A minibinder against a Prevotellaceae lipocalin-like protein

A phenylalanine on a helix, with a leucine beside it and strands and loops nearby, marked the site on the target, a lipocalin-like domain-containing protein from Prevotellaceae. All structures and binding effects were computed, and are presumably fair estimates rather than measurements.

Target sequence: MKRWFLSILLTLACTCTWAQNTNEPFKGHLYNKEYKVYLHINFYQNNILIPGQELFGQVAGYFGADLDSRKWIFTNVTLKDNHTAALLVTNDYGSEDLEATLTAQPDGTFVFEQGKGSTIKFAIQRKWQKMPRRLVFVKQ

Starting binder, 87 residues: MEEELKKLVEEMDFSEEQKAKLFEIVLEGSKKLLKFGKEQGLPEEEAVDLFDRQLRVKIKQKLPEFTPEELEKAVEKFVEWFKRQLQ

Folding the sequences together gives this model.
Amino acid sequence: MKRWFLSILLTLACTCTWAQNTNEPFKGHLYNKEYKVYLHINFYQNNILIPGQELFGQVAGYFGADLDSRKWIFTNVTLKDNHTAALLVTNDYGSEDLEATLTAQPDGTFVFEQGKGSTIKFAIQRKWQKMPRRLVFVKQ
Amino acid sequence: MEEELKKLVEEMDFSEEQKAKLFEIVLEGSKKLLKFGKEQGLPEEEAVDLFDRQLRVKIKQKLPEFTPEELEKAVEKFVEWFKRQLQ
């Protein structure tokens, strides 16, 4: 009887967490460990401030790297449904543009896929490193 | 500063809605950047670079229908105007 109650309590806690995540998946900090890159987003409030560019105000989010200070900025977001977002992206100089998508997966991961336009890249160890067309992120 | 900017925007070949957005973007951004630059002692070149970069991003966000040519023409005019505000 005591061990049974502990199992029920753990299940209820997990269920509550899942319900919260499935309602607003496009809010928070998402990380890709392989490339050491991240997304910082809120596609519901569009209230993200870009480090070093705060004076001109808020955006939907950005794509950054641990080893380079550059940001790729999400200037426009269209929520296609509860798990798919279409993005317009520019670099932090406003000189390169692309379309992209971010898809929340059933397993809790997120797929970022570059579309038409430039390729997201960062200067790592004094070399341009292009990001793959498709990257998987996990919420932190 | 505000009156000159309003006249500059009114002379541009954009819709009234586009002009209103441009005026708001530039006025609000330039006020904040001028204040920040004075407080931090930013060199003029650095202040102009920040204005240019952040202006481009914000125009793309608020006026995504702009062609690259329209963007470059607008930015050029606003950067020249902003340089005059620094003097």
């Amino acid at each position: 009887m005591k061990r049974w109650f502990l199992s029920i309590l753990l299940t209820l806690a997990c269920t509550c967490t899942w319900a919260q995540n499935t309602n607003e998946p496009f809010k928070g900090h998402l990380y890709n460990k392989e490339y050491k890159v991240y997304l910082h987003i809120n596609f519901y409030q569009n209230n993200i401030l870009i480090p070093g560019q705060e004076l001109f105000g808020q955006v939907a989010g950005y794509f950054g790297a641990d080893l380079d200070s550059r940001k790729w900025i999400f200037t426009n977001v269209t929520l296609k449904d509860n798990h798919t977002a279409a993005l317009l992206v520019t670099n932090d100089y406003g000189s390169e543009d692309l379309e992209a998508t971010l898809t929340a997966q059933p397993d809790g991961t997120f797929v970022f896929e570059q579309g038409k336009g430039s390729t997201i890249k960062f200067a790592i160890q004094r070399k341009w490193q292009k990001m793959p067309r498709r990257l998987v992120f996990v919420k932190q | 500063m505000e009156e000159e900017l309003k006249k500059l925007v009114e002379e541009m070949d954009f819709s009234e809605e586009q002009k209103a957005k441009l005026f708001e973007i530039v006025l609000e951004g330039s006020k904040k950047l001028l204040k920040f630059g004075k407080e931090q002692g930013l060199p003029e070149e650095e202040a102009v670079d920040l204005f240019d970069r952040q202006l481009r991003v914000k125009i793309k966000q608020k006026l995504p229908e702009f062609t690259p040519e329209e963007l470059e023409k607008a930015v050029e005019k606003f950067v020249e105007w902003f340089k005059r505000q620094l003097q």

Initially, binder helix 2 lay against target Leu55, while helix 3 reached Phe56 and the target's neighboring strands and loops. Each candidate carried mutations to the working design, the best binder up to that point.

(1) Predicted verdict on arginine in place of Lys7, valine in place of Leu33 and tyrosine in place of Phe36 in the binder: binding improved. On helix 2, Tyr36 still rested on target Leu55, which the shorter Val33 only grazed; Arg7 lay outside the interface. Binder Leu50 gained target Leu55 and binder Val57 gained Phe56, while binder Phe51 and Gln54 lost contacts. This repacking may have helped, and all three mutations were carried forward.

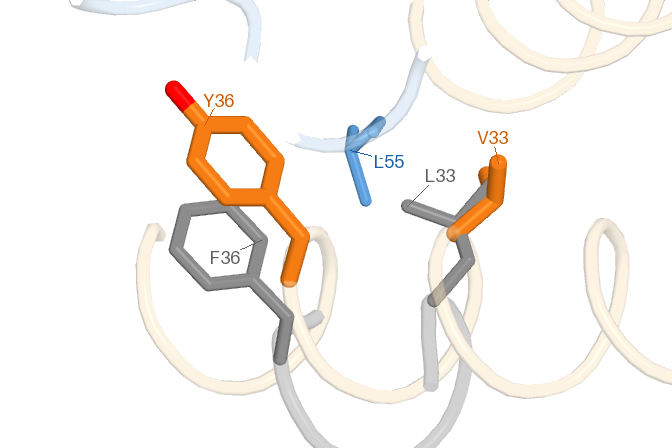
Tyrosine in place of Phe36 and valine in place of Leu33 near target Leu55, with old side chains gray, new ones orange and target residues blue. Each close-up shows one of several predicted models, with close polar atoms joined by dashes; a bond that most other predictions lack is treated as absent in the text.

(2) With methionine in place of Leu50, glycine in place of Val57 and alanine in place of Gln61, predicted binding suffered greatly. No reliable pose emerged. Glycine could not replace valine's packing on target Phe56, Ile73 and Thr90, nor alanine glutamine's hydrogen bond to the target Gln58 backbone. Either loss might have unseated helix 3.

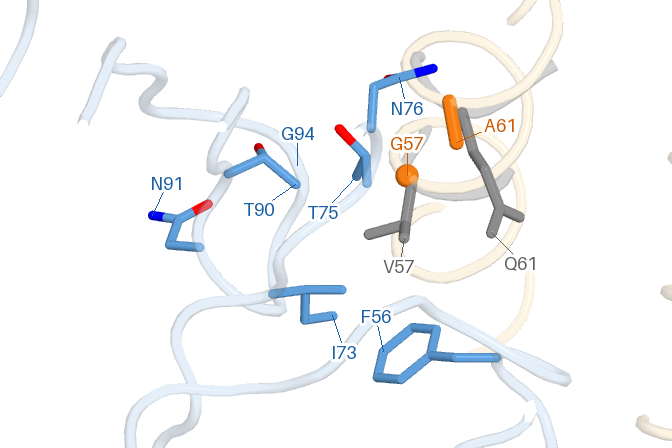
Glycine in place of Val57 and alanine in place of Gln61, overlaid on the earlier pose near target Phe56, Ile73, Thr75 and Thr90.

(3) The variant with glutamate in place of Lys31, asparagine in place of Arg53 and glycine in place of Gln54 lost predicted affinity. Position 31 made no lasting contact, and Asn53 still met target Tyr93. Gly54 gave up glutamine's packing on target Phe56, as did binder Val57, possibly leaving that ring less covered.

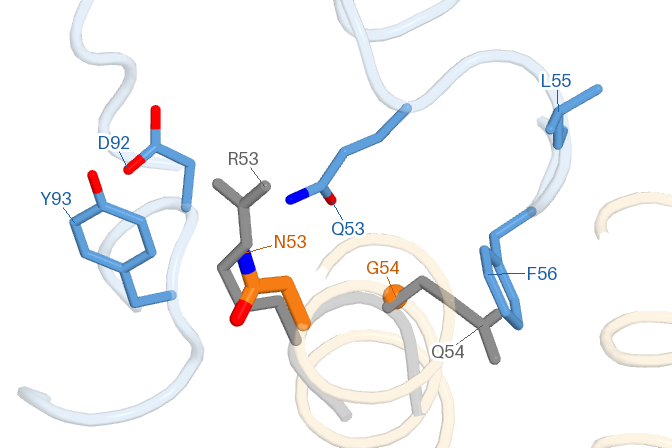
Asparagine in place of Arg53 and glycine in place of Gln54, near target Phe56 and Tyr93.

(4) Predicted verdict on glycine in place of Gln54, alanine in place of binder Leu55 and phenylalanine in place of Leu71: binding held about steady. Gly54 and Ala55 only brushed target Phe56, and Phe71 on helix 4 grazed target Gly94. New hydrogen bonds, from binder Lys32 to the target Leu55 backbone and binder Asp52 to target Tyr93, may have offset lost packing. The mutations were not kept.

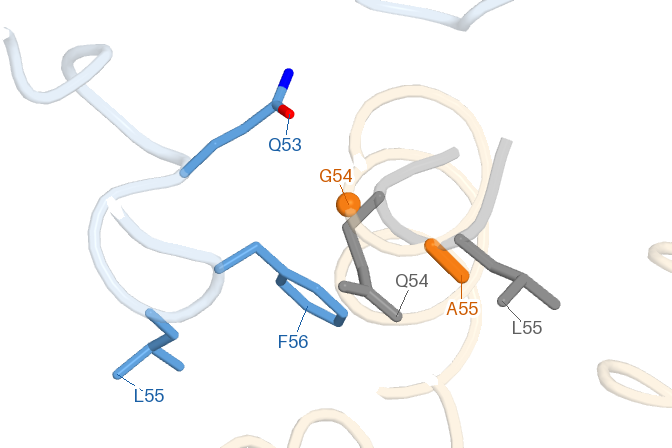
Glycine in place of Gln54 and alanine in place of binder Leu55, near target Gln53, Leu55 and Phe56.

(5) With asparagine in place of Arg53, glycine in place of Gln54 and alanine in place of binder Leu55, computed binding suffered greatly. Position 54 again lost its hold on target Phe56, now without candidate 4's added hydrogen bonds. The contacts resembled those of candidate 3 and did not explain the larger drop.

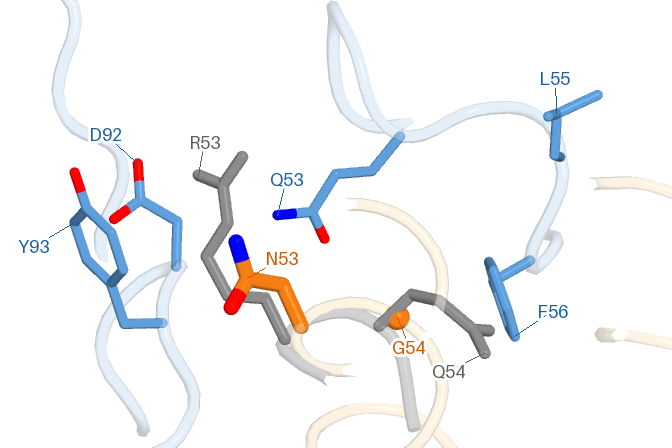
Asparagine in place of Arg53 and glycine in place of Gln54, beside target Leu55, Phe56 and Tyr93.

(6) The variant with glutamate in place of Tyr36, phenylalanine in place of Leu50 and lysine in place of Arg56 roughly kept its predicted affinity. Glu36 scarcely reached target Leu55, but Phe50 maintained hydrophobic cover there, and Lys56 lay on target Gly94 as arginine had. These positions seemed tolerant, and the working design stood.

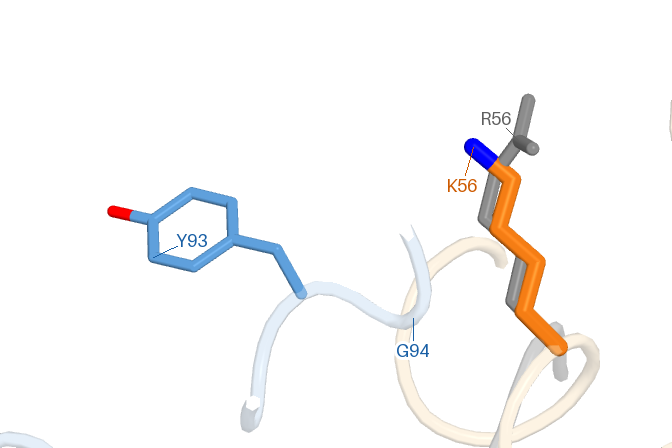
Lysine in place of Arg56, near target Tyr93 and Gly94.

(7) Predicted verdict on leucine in place of Arg53, tyrosine in place of Val57 and glutamine in place of Lys60: binding worsened sharply. The binder could not be placed with confidence. Neutral glutamine could not reproduce lysine's salt bridge with target Asp97, and tyrosine may have been too bulky for valine's seat among target Phe56, Ile73 and Thr90.

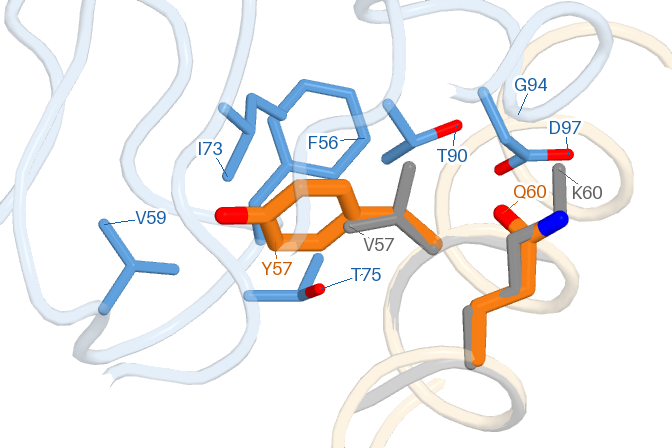
Tyrosine in place of Val57 and glutamine in place of Lys60, overlaid on the earlier pose near target Ile73, Thr90 and Asp97.

(8) With asparagine in place of Arg53, leucine in place of Gln54 and isoleucine in place of Leu86, predicted binding improved. Leu54 packed against both target Leu55 and Phe56, where glutamine had met only Phe56. Asn53 retained target Tyr93, and Ile86 lay off the interface. Matching a nonpolar side chain to this hydrophobic pair was the likeliest cause, though it was not tested alone. All three mutations entered the working design.

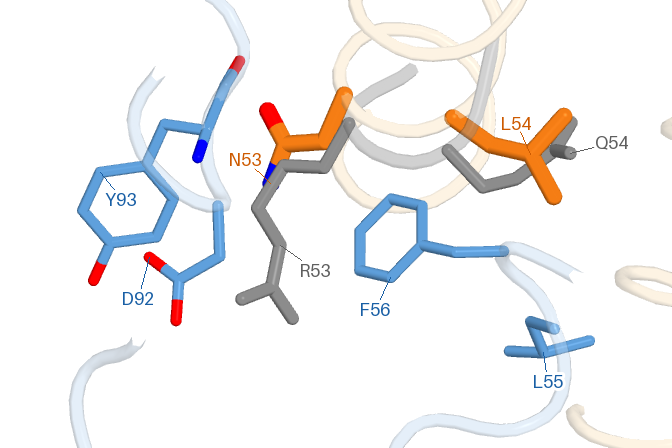
Asparagine in place of Arg53 and leucine in place of Gln54, near target Leu55, Phe56 and Tyr93.

(9) The variant with asparagine in place of Gly41, glycine in place of Leu54 and phenylalanine in place of Trp81 lost much predicted affinity. Gly54 released target Leu55 and hardly reached Phe56, probably a costly loss. Positions 41 and 81, in a loop and helix 4, had no steady target contact but could have affected the fold.

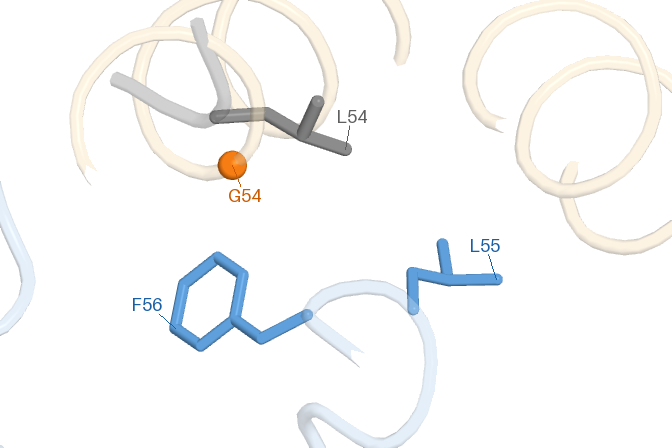
Glycine in place of Leu54, near target Leu55 and Phe56.

(10) Predicted verdict on alanine in place of Gly37, glycine in place of Leu54 and alanine in place of binder Leu55: binding worsened greatly. Ala37 stayed off the interface, while Gly54 and Ala55 merely skimmed target Phe56. Binder Val33 replaced Val57 against that ring, apparently without making up for Leu54.

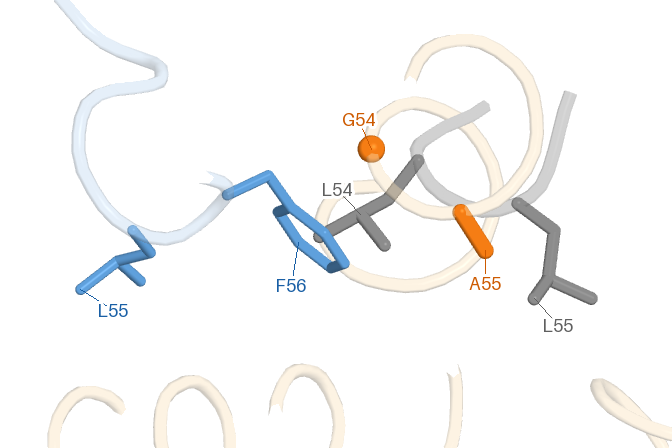
Glycine in place of Leu54 and alanine in place of binder Leu55, near target Leu55 and Phe56.

(11) With arginine in place of Lys6, isoleucine in place of Leu34 and glycine in place of Leu54, modelled binding suffered severely. The first two mutations were conservative and outside the interface, which again implicated glycine, with its missing side chain and poor helix propensity. New hydrogen bonds from binder Lys32 and Lys58 to the target backbone did not compensate.

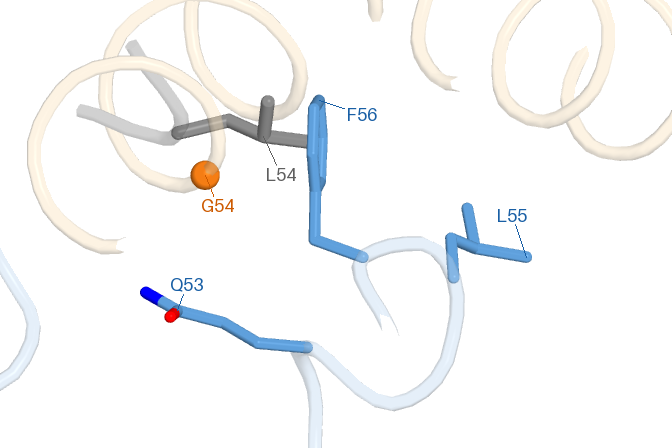
Glycine in place of Leu54, beside target Gln53, Leu55 and Phe56.

(12) The variant with threonine in place of Lys32, asparagine in place of Gln61 and arginine in place of Pro64 lost much computed affinity. Thr32 kept target Leu55, and Arg64, in a loop, kept target Asn76. The shorter Asn61 still bonded to the target Gln58 backbone but lost packing on Thr75 and the backbone hydrogen bond to Asn76, suggesting that reach mattered. Binder Val57 and Lys58 also lost contacts, although Asn53 gained some.

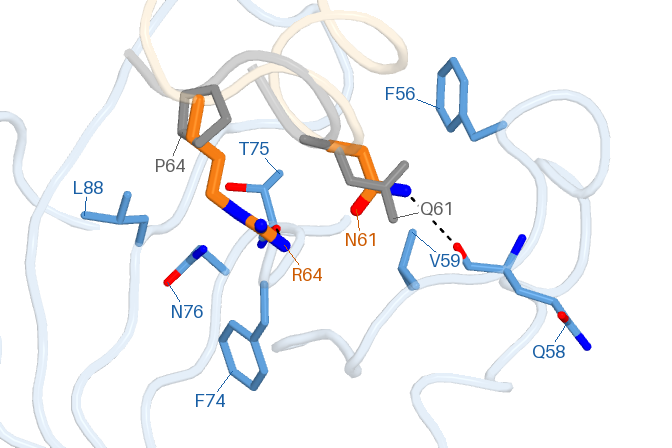
Asparagine in place of Gln61 and arginine in place of Pro64, near target Gln58, Thr75 and Asn76.

(13) Predicted verdict on glutamine in place of both Asn53 and Leu54, with leucine in place of Phe66: binding worsened. Binder Gln53 held target Tyr93, and loop position 66 made no lasting contact. Polar Gln54 kept target Phe56 but, like binder Lys32, lost target Leu55, plausibly leaving that leucine less buried.

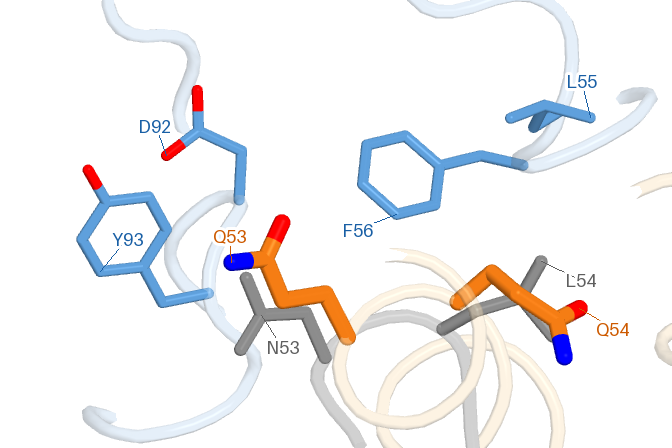
Glutamine in place of Asn53 and Leu54, near target Leu55, Phe56 and Tyr93.

(14) With alanine in place of both Leu50 and Lys60, and threonine in place of Lys58, predicted binding suffered greatly. No dependable pose was found. Leu50 had covered target Leu55, Lys58 had lain along target Phe56 and bonded to its backbone, and Lys60 had paired with target Asp97. The short replacements presumably could not span those distances.

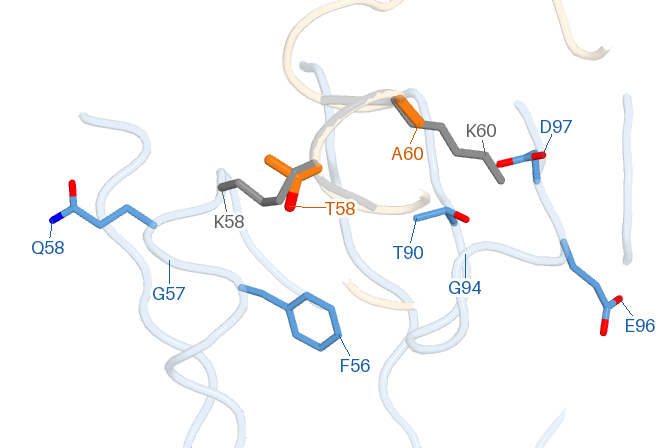
Alanine in place of Lys60 and threonine in place of Lys58, overlaid on the earlier pose near target Phe56, Thr90 and Asp97.

(15) The variant with isoleucine in place of Asn53 and methionine in place of both Lys58 and Lys60 lost much predicted affinity. Its placement was uncertain. Methionine approaches lysine in length but lacks the charged amine that had bonded to target Thr90, Asp97 and the Phe56 and Gly94 backbones. Length alone seemed insufficient, though Ile53 may have contributed.

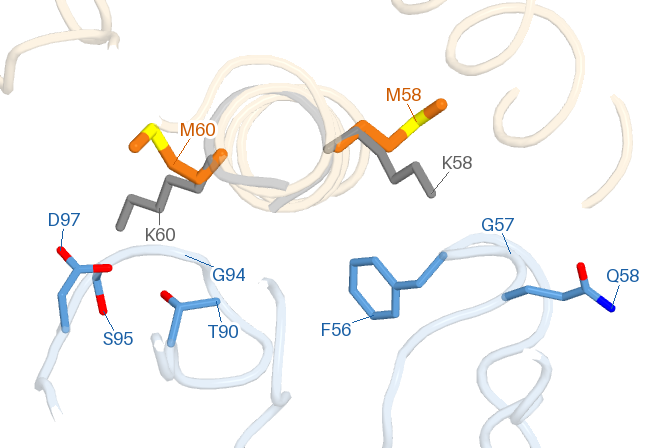
Methionine in place of Lys60 and Lys58, overlaid on the earlier pose near target Phe56, Gly94 and Asp97.

(16) Predicted verdict on leucine in place of Asn53, threonine in place of Lys58 and asparagine in place of Gln61: binding worsened sharply. No trustworthy pose remained, even with Lys60 intact. Shortening both side chains that had bonded to the target backbone at Phe56 and Gln58 was a plausible cause.

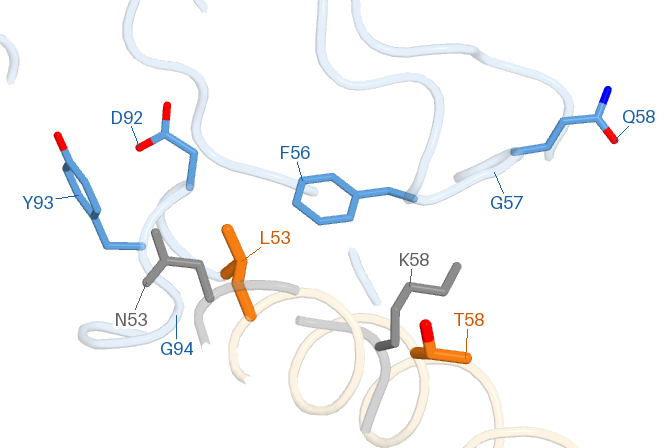
Leucine in place of Asn53 and threonine in place of Lys58, near target Phe56, Gln58 and Tyr93.

(17) With lysine in place of Ala20, arginine in place of Asn53 and histidine in place of Leu54, predicted binding suffered. Lys20 lay off the interface, and Arg53 kept target Tyr93. His54 met target Leu55 and Phe56 and added a hydrogen bond to the Leu55 backbone, while binder Val57 lost target Thr90. The more polar ring may have suited this patch less than leucine.

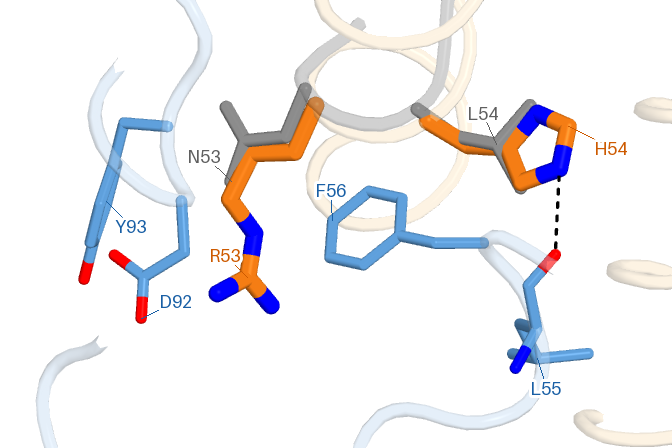
Histidine in place of Leu54 and arginine in place of Asn53, near target Leu55, Phe56 and Tyr93.

The best design was candidate 8, which included the mutations of candidate 1. It was predicted to bind far better than the start, with a confidently modelled interface.

Final sequence: MEEELKRLVEEMDFSEEQKAKLFEIVLEGSKKVLKYGKEQGLPEEEAVDLFDNLLRVKIKQKLPEFTPEELEKAVEKFVEWFKRQIQ

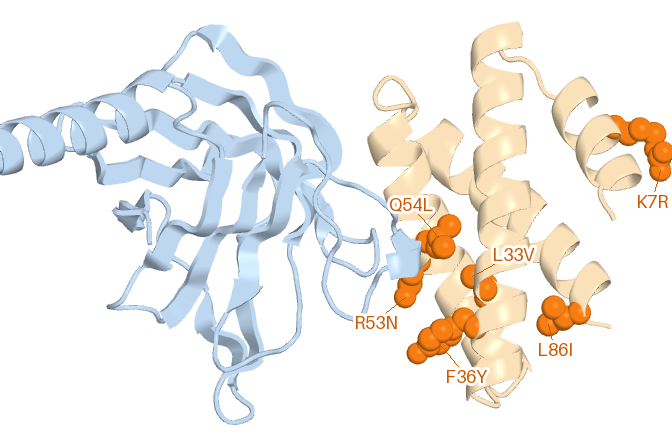
The final complex, with the target pale blue, the binder pale orange and side chains differing from the start as orange spheres.

The predictions favored an interface carried by binder helix 3, with leucine at 54 against target Leu55 and Phe56, and compact valine at 57 against target Phe56, Ile73 and Thr90. Around these they favored long polar side chains: Lys58 for the target Phe56 backbone, Lys60 for target Thr90, Gly94 and Asp97, and Gln61 for target Gln58, Thr75 and Asn76. Binder positions 32, 36 and 50 added cover for target Leu55, and several side chains at 53 reached target Tyr93. Because mutations came in groups, individual preferences remained inferences. On that basis, the predictions disfavored glycine or polar replacements for Leu54, glycine or a bulky ring at 57, shortened or uncharged replacements for Lys58 and Lys60, and a shorter side chain at 61.